A minibinder for a Rhodobacterales aldolase

The binder covered a surface of 2,4-dihydroxyhept-2-ene-1,7-dioic acid aldolase from Rhodobacterales where helices met a pair of strands and the short loop between them. Phenylalanine, isoleucine, proline and valine side chains made part of this surface hydrophobic, while histidine, lysine, aspartate and smaller polar residues offered partners for hydrogen bonds and salt bridges. Every structure and binding outcome described here was computed rather than measured.

Target sequence: MQTQISNEGRFATPNASRYLQQLCKHFAHKIDVEYTEEEGRFAFPSAEVRLEAAKTELVAKITSVSADGIKTAQNVIDSHLERFAFREGFKNMDWSD

Starting design, a 71-residue minibinder: RTSDPRDRAAFEAFVRELIRRQGNFRAFIARYRERFFRAFREIYRKFRREGISIEKNFAEFAPEVTMKLFS

In silico complex, binder last:
């Protein structure tokens, strides 16, 4: 049985649903993405990602069998949110490590 | 130029090594093979031009391929 590790990132924002949909819409040009205004689910080559949008917070949960898979997914998410949420001064989600 | 069998052979070796190191993603590869190959080829050719061994630098190389795929 492969050991899975997980990591969770949080971004306090009143625009969580908008960013979730922007992320999912962008990635849907590349891969299959399932999403609503409140949830998103998709896979990177080495990680699974689930997004959840609350009224005041965007949450990203990543699972992988490897720390490298976690780190890569964090970087992809952060780099895209930096672009989408630049007016809020976004740099990175608050990742749990 | 447009089709280089060395690039294809290198891609297949990369996929095998990625599966070995980071777990099974056969479904991802089966569904997105050509898009993944195009991202791989761009980063592979960059490392070759710079003389950087992919085997010795796999931890740097593999994330760059993913970043390119989703850019």
């Amino acid at each position: 049985m492969q050991t899975q590790i997980s990591n969770e990132g949080r971004f306090a924002t009143p625009n969580a649903s908008r960013y979730l949909q922007q992320l999912c819409k962008h990635f849907a040009h590349k891969i299959d993405v399932e999403y609503t205004e409140e949830e998103g689910r998709f896979a990177f080559p080495s990680a699974e990602v689930r997004l959840e949008a609350a009224k005041t917070e965007l949450v990203a949960k990543i699972t992988s069998v490897s720390a490298d898979g976690i780190k890569t997914a964090q970087n992809v998410i952060d780099s895209h949110l930096e672009r989408f949420a630049f007016r809020e001064g976004f740099k990175n989600m608050d990742w749990s490590d | 130029r447009t089709s280089d069998p060395r690039d294809r052979a290198a891609f297949e070796a990369f996929v095998r090594e990625l599966i070995r190191r980071q777990g099974n993603f056969r479904a991802f590869i089966a569904r997105y093979r050509e898009r993944f190959f195009r991202a791989f080829r761009e980063i592979y050719r960059k490392f070759r031009r710079e003389g950087i061994s992919i085997e010795k630098n796999f931890a740097e190389f593999a994330p760059e391929v993913t970043m390119k795929l989703f850019s």

In the starting model, the binder's second helix laid Phe28 and Phe36 against the hydrophobic patch around target Pro45, while its Arg31, Tyr32 and Arg35 met the target stretch from Lys30 to Asp32. The third helix ran past target Thr72, Asn75 and Val76, and near its end binder Phe70 settled among target Phe27, Ile31 and Phe44. The end of the first helix and the following loop lay by target Pro45 and Ser46.

The first variant put glutamine in place of Thr66 and tryptophan in place of Leu69, both in the binder's third helix. Computed against the starting design, the pair was strongly negative for binding. Thr66 had rested against target Pro45 and Thr72, and Leu69 had only grazed target Lys30 and Pro45. The variant could not be placed reliably on the target. The larger side chains may have crowded the area around Pro45, but neither change could be blamed alone.

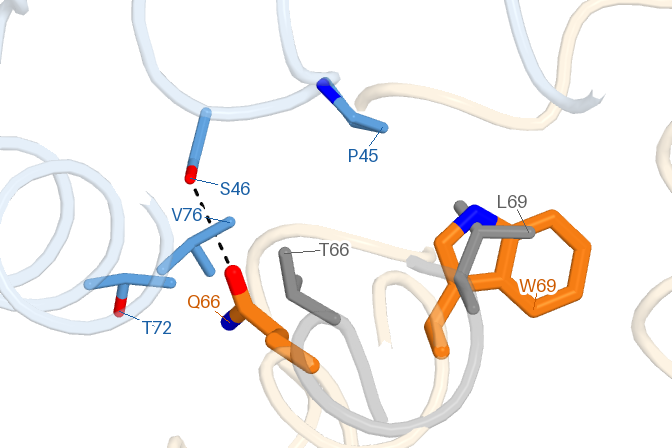
Glutamine in place of Thr66 and tryptophan in place of Leu69, with old side chains in gray, new ones in orange, and target Pro45, Ser46, Thr72 and Val76 in blue. The close-ups each come from a single predicted structure, whose polar contacts are dashed; some don't hold up in repeat predictions, and the text doesn't count them.

With phenylalanine in place of Tyr32, in the second helix, the predicted advantage went to the starting design by a wide margin. The tyrosine had leaned on target Ile31 and hydrogen-bonded to both the backbone and the side chain of target Asp32. Phenylalanine kept the ring but lacked the hydroxyl, and no trustworthy binding arrangement emerged. This suggested that the position needed a polar link to the target loop as well as packing.

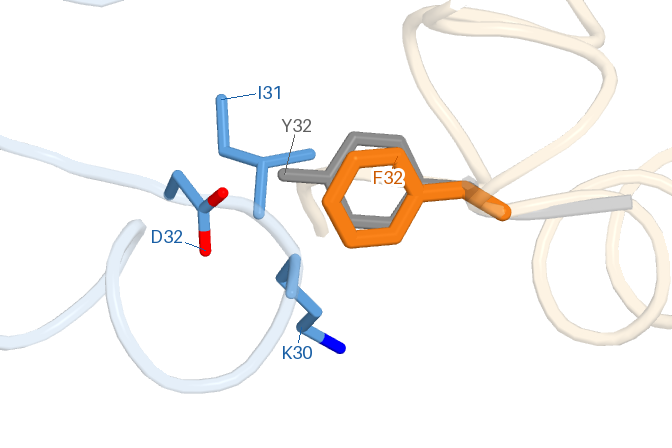
Phenylalanine in place of binder Tyr32, beside target Lys30, Ile31 and Asp32.

Methionine was next put in place of Leu69, in the third helix, and the modelled interaction with the target benefited greatly. Leucine had brushed target Lys30 and Pro45, and methionine made similarly faint contact with target Lys30 and Ile31. Elsewhere, binder Asn24 came to rest against target Ser46. A flexible, unbranched side chain may have let the helix seat more comfortably, although the contacts did not explain so large a gain. This variant became the best design so far, and Met69 was carried forward.

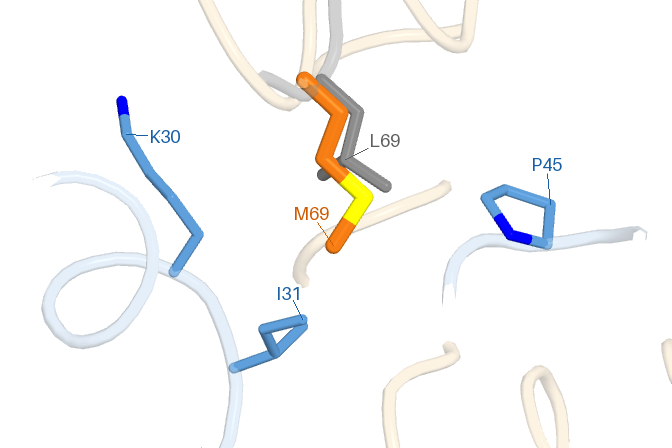
Methionine in place of binder Leu69, with target Lys30, Ile31 and Pro45.

With tyrosine in place of Asn24, in the loop after the first helix, and leucine in place of the terminal Ser71, the predicted grip on the target loosened sharply. Asn24 had touched target Ser46 and hydrogen-bonded to its backbone, whereas tyrosine lay against target Pro45 and Ser46 without that bond. Leucine preserved the bonds from the binder's terminal backbone to target His26 and Lys30. The lost loop bond or the added bulk could have been responsible, but the two changes were not separated.

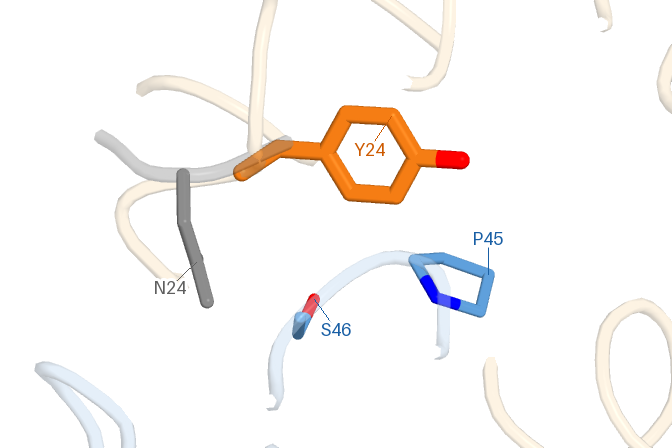
Tyrosine in place of binder Asn24, next to target Pro45 and Ser46.

Alanine in place of Asn24, as a single change, left predicted affinity severely compromised relative to the best design so far. Its methyl group could not reproduce the asparagine's bond to the backbone of target Ser46, and the binder's position on the target became uncertain. In this particular design, the loop seemed to depend on the asparagine's contact with Ser46.

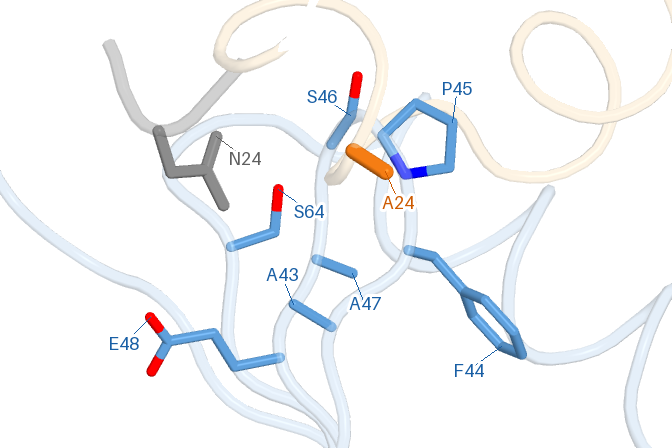
Alanine in place of binder Asn24, with the target segment from Ala43 to Glu48 and target Ser64.

Another variant combined phenylalanine in place of Gln22, at the end of the first helix, with leucine in place of Phe25 in the adjoining loop. The computed effect on binding was strongly negative. Gln22 had touched target Ser46, and the new ring also reached target Ser66 and Asp68, while leucine kept the contact with target Pro45. However, binder Asn24 no longer packed against target Ser46, binder Phe28 left target Ala43, and binder Arg35 lost its bond to the backbone of target Lys30. Together the changes apparently gained local contact at the expense of the wider fit.

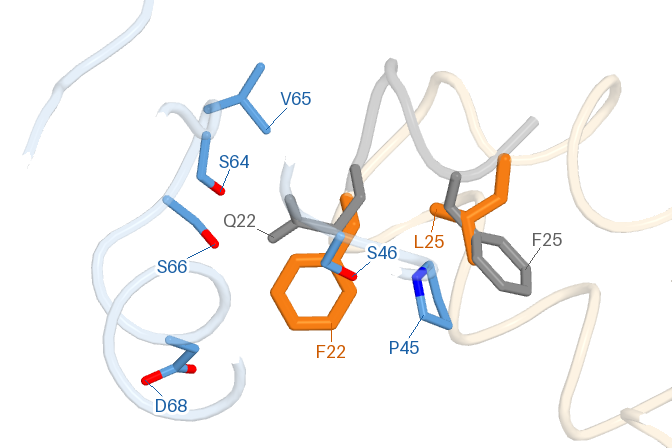
Phenylalanine in place of Gln22 and leucine in place of Phe25, near target Pro45, Ser46, Ser66 and Asp68.

When glutamate in place of Phe70 was compared with the best design so far, the latter held a large predicted advantage. From the third helix, Phe70 had nestled among target Phe27, Lys30, Ile31, Phe44, Pro45 and Val76, with its backbone bonded to target His26 and His80. The glutamate variant yielded no dependable complex. Burying a charge in this mostly hydrophobic pocket would mean shedding water with little in return, a likely cost on top of losing the ring.

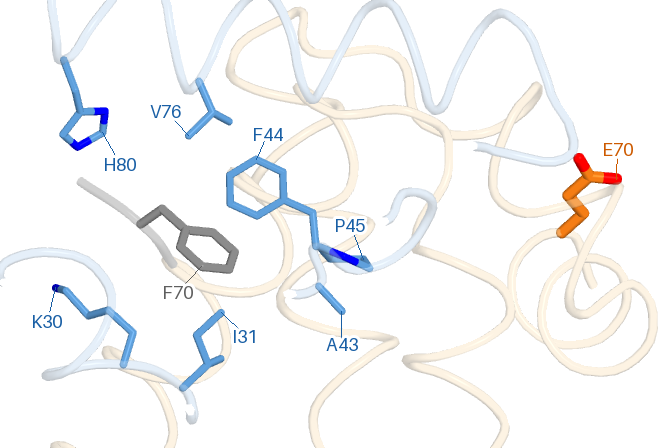
Glutamate in place of binder Phe70, with target Lys30, Ile31, Phe44, Pro45, Val76 and His80.

With leucine in place of Phe70 and glutamine in place of Ser71, the modelled interaction suffered badly. Leucine kept the backbone bonds to target His26 and His80 and still met target Phe27, Ile31 and Phe44, but it no longer reached target Lys30, Pro45 or Val76. The terminal backbone held its bond to His26 and lost the one to Lys30, and binder Asn24 lost its packing against target Ser46. The smaller side chain may have filled the pocket less well, though the glutamine could also have contributed.

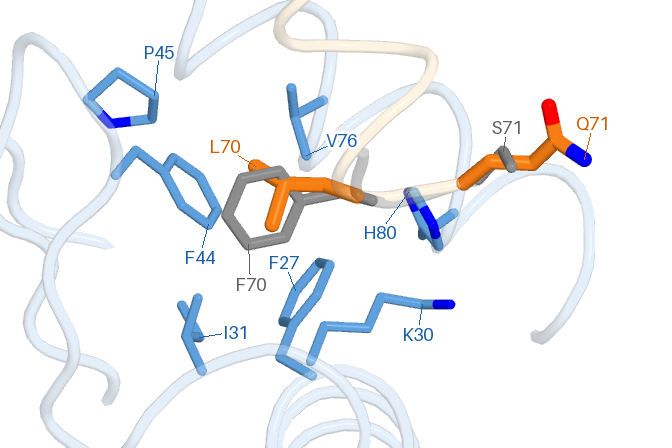
Leucine in place of Phe70 and glutamine in place of Ser71, among target Phe27, Lys30, Ile31, Phe44, Pro45, Val76 and His80.

Glycine in place of Arg31, in the second helix, greatly loosened the predicted grip. The arginine had formed a salt bridge with target Asp32, and the glycine variant found no convincing seat on the target. Glycine both removed the charge and made the backbone more flexible, so the loss could have reflected the missing bridge, a less stable helix or both.

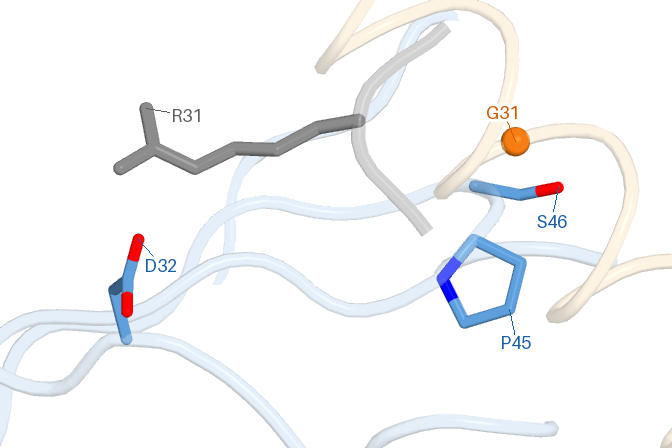
Glycine in place of binder Arg31, with target Asp32, Pro45 and Ser46.

Glutamine in place of Pro63, in the third helix, improved predicted affinity. Proline had scarcely reached target Thr72, whereas glutamine lay against it and hydrogen-bonded to both Thr72 and target Asn75. Binder Tyr32 also gained a bond to the side chain of target Asp32, while binder Asn24 drew away from target Ser46. The longer side chain probably suited this part of the target helix, and removing a proline may have steadied the binder's own helix. Gln63 joined Met69 in the best design so far.

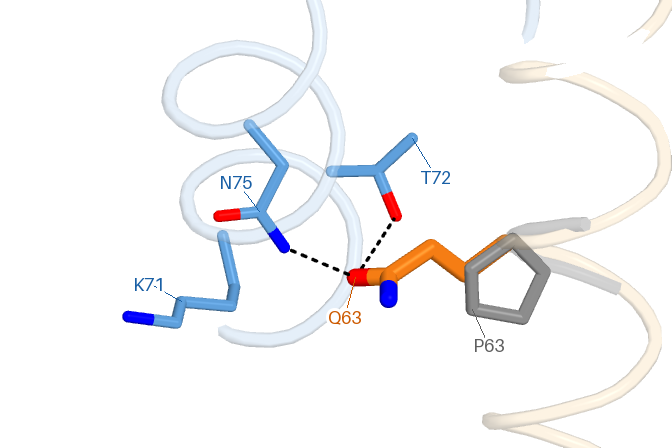
Glutamine in place of binder Pro63, facing target Lys71, Thr72 and Asn75.

On that background came valine in place of Ala13, in the first helix, and alanine in place of Asn24. The computed outcome was positive for binding. Position 13 had no lasting contact with the target before or after. Asn24 by then had none either, and alanine just skimmed target Pro45 and Ser46. Its neighbor Phe25 gained a backbone-to-backbone hydrogen bond with target Pro45 and contact with target Glu48, and binder Ala59 met target Asp68.

The same alanine had been very damaging earlier. With Gln63 present and the asparagine already disengaged, there may have been little left to lose, and a small residue may have let the loop settle closer. A contribution from valine could not be excluded. Both changes were carried forward in the best design so far.

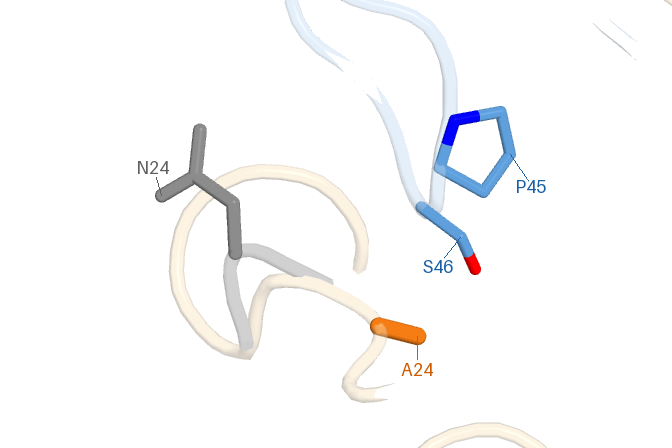
Alanine in place of binder Asn24, beside target Pro45 and Ser46.

Serine in place of Pro5, early in the first helix, tied with the best design so far in predicted binding. Neither residue made sustained contact with the target, which probably explained the tolerance. Binder Thr66 lost a contact with target Phe44 at no evident cost. The change was not kept.

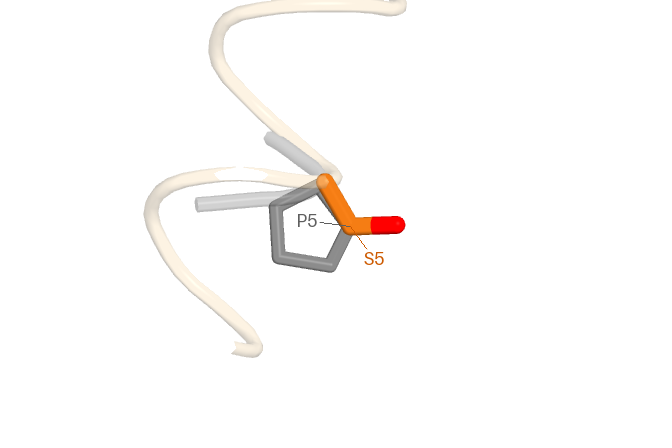
Serine in place of binder Pro5, with no target residue near enough to be drawn.

With arginine in place of Tyr32, the predicted interaction suffered. Arginine still lay against target Ile31, but it exchanged the tyrosine's hydrogen bonds to target Asp32 for a salt bridge and bonded to the backbone of target Lys30. Binder Arg35 lost its own bond to that backbone and sat close to the lysine's like charge. Binder Gln22 and Ala59 parted from target Ser66 and Asp68, respectively, although binder Phe70 gained contact with target Val76. Taken with the phenylalanine variant, this suggested that the site favored a rigid ring and a hydroxyl together.

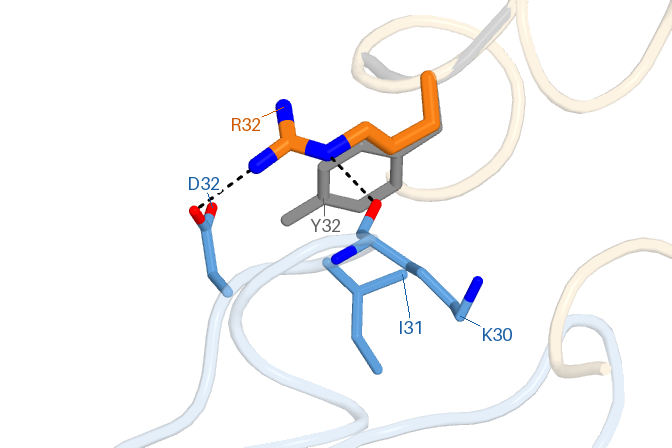
Arginine in place of binder Tyr32, with target Lys30, Ile31 and Asp32.

Methionine in place of Arg35, in the second helix, neither tightened nor loosened the modelled grip appreciably. Arginine had lain along target Lys30 and bonded to its backbone, and methionine kept only the packing. The backbone of binder Met69 gained a bond to the same lysine, while binder Thr66 lost contact with target Phe44. The arginine's hydrogen bond appeared dispensable, but with no gain the best design so far stayed as it was.

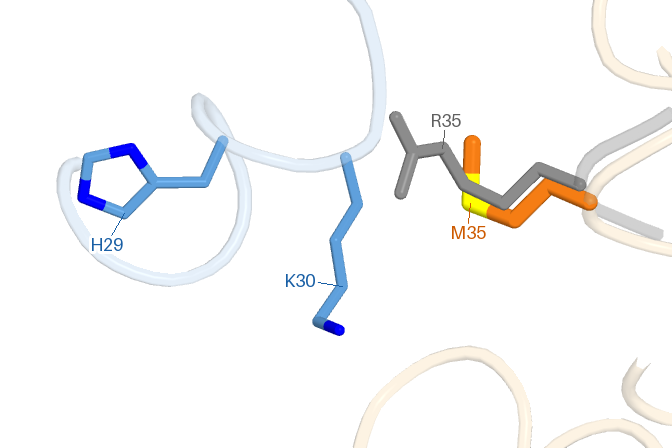
Methionine in place of binder Arg35, near target His29 and Lys30.

Histidine in place of Ala59, in the third helix, left predicted affinity essentially unaltered. Alanine had touched target Asp68, and histidine reached target Lys71 as well. There seemed to be room for a larger residue, but extra contact with these charged, presumably water-exposed side chains brought little. Alanine was retained.

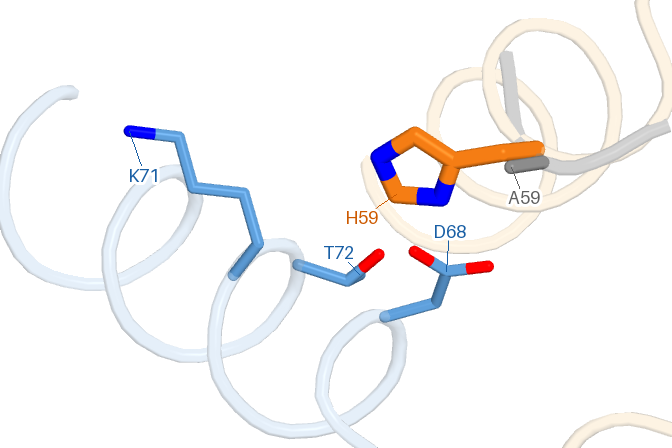
Histidine in place of binder Ala59, with target Asp68, Lys71 and Thr72.

Valine in place of Gly23, in the loop after the first helix, was paired with tyrosine in place of Gln63. Against the best design so far, the pair was computed to be strongly negative for binding. Glycine had lightly touched target Val65, whereas valine bonded through its backbone to target Ser46. Tyrosine preserved the glutamine's packing with target Thr72 and Asn75 and its bond to Asn75.

Other contacts shifted widely. Binder Gln22 left target Ser66 and Asp68, and binder Phe36 left target Pro45. Binder Ala24 and Phe70 moved onto that proline, and binder Arg35 bonded to the backbone of target His29. A branched residue may have distorted a turn that relied on glycine's flexibility, but the bulk of tyrosine remained a possible cause.

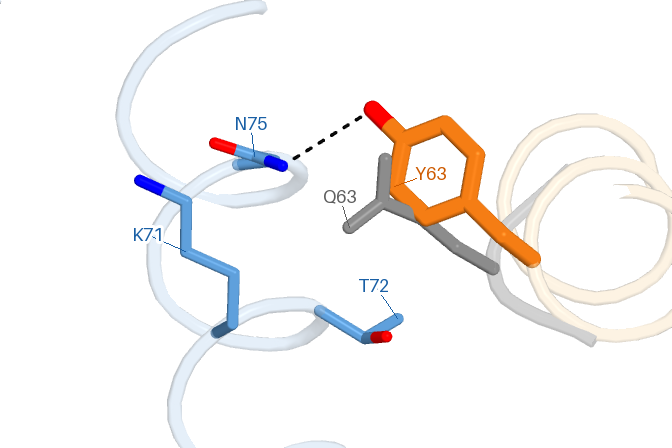
Tyrosine in place of binder Gln63, facing target Lys71, Thr72 and Asn75.

Glutamate in place of Arg35 produced a predicted tie with the best design so far. The arginine's packing and hydrogen bond with target Lys30 disappeared, and glutamate found no regular partner despite its opposite charge. Binder Thr66 again lost contact with target Phe44. Like the methionine variant, this implied that position 35 contributed little in this design, and the change was not adopted.

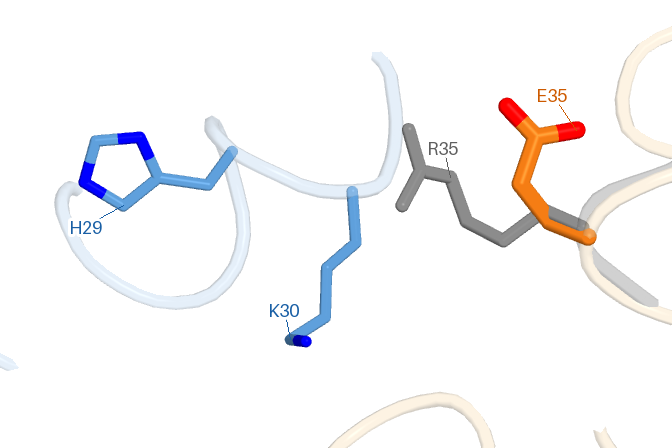
Glutamate in place of binder Arg35, with target His29 and Lys30.

With methionine in place of Gln63, the modelled interaction was largely unaffected. Methionine covered target Thr72 and Asn75 as glutamine had, without the hydrogen bond to Asn75. The earlier gain at this position therefore probably owed more to packing, or to the removal of proline, than to hydrogen bonding. Glutamine was kept.

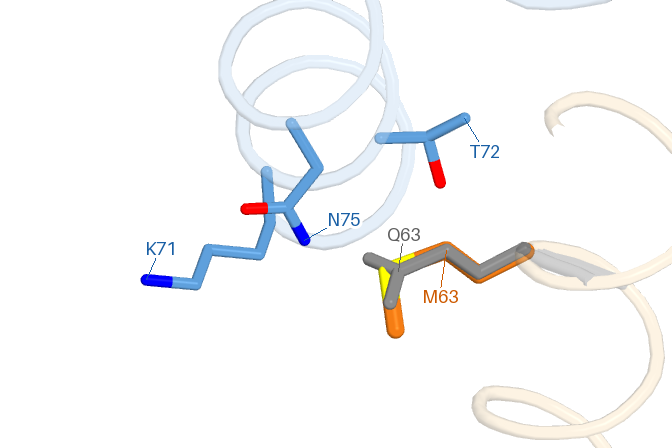
Methionine in place of binder Gln63, beside target Lys71, Thr72 and Asn75.

The best design overall carried valine in place of Ala13, alanine in place of Asn24, glutamine in place of Pro63 and methionine in place of Leu69. Its predicted binding was far better than that of the starting design, and its interface was modelled with confidence.

Final sequence: RTSDPRDRAAFEVFVRELIRRQGAFRAFIARYRERFFRAFREIYRKFRREGISIEKNFAEFAQEVTMKMFS

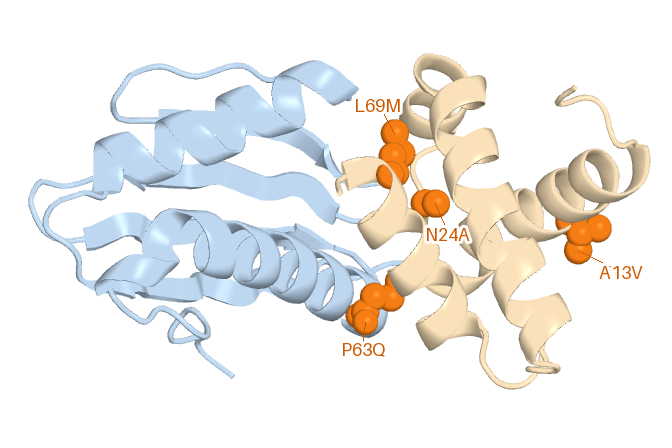
The whole final complex, with the target in pale blue, the binder in pale orange and the side chains that differ from the start as orange spheres.

Overall, the predictions favored a hydrophobic center held by a few well-placed polar groups. Binder position 70 did best with phenylalanine against target Phe27, Ile31 and Phe44, its backbone bonded to target His26 and His80. Target Asp32 was best served by arginine at binder position 31 and tyrosine at 32. Binder Phe25, Phe28, Phe36 and Thr66 surrounded target Pro45, although none was varied alone. In the third helix, the models preferred flexible methionine at 69 and a long side chain such as glutamine or methionine at 63, reaching target Thr72 and Asn75.

The predictions argued against a charge at binder position 70, glycine at 31, phenylalanine or arginine at 32, and proline at 63. Added bulk at 22 to 24, or at 66 and 69, was also disfavored, though that evidence came only from paired changes. Alanine at 24 was favored only in the company of Gln63 and Val13, so that loop would need checking in each new background. Binder positions 5, 35 and 59 tolerated the substitutions tried and looked the freest to vary without a predicted cost to binding.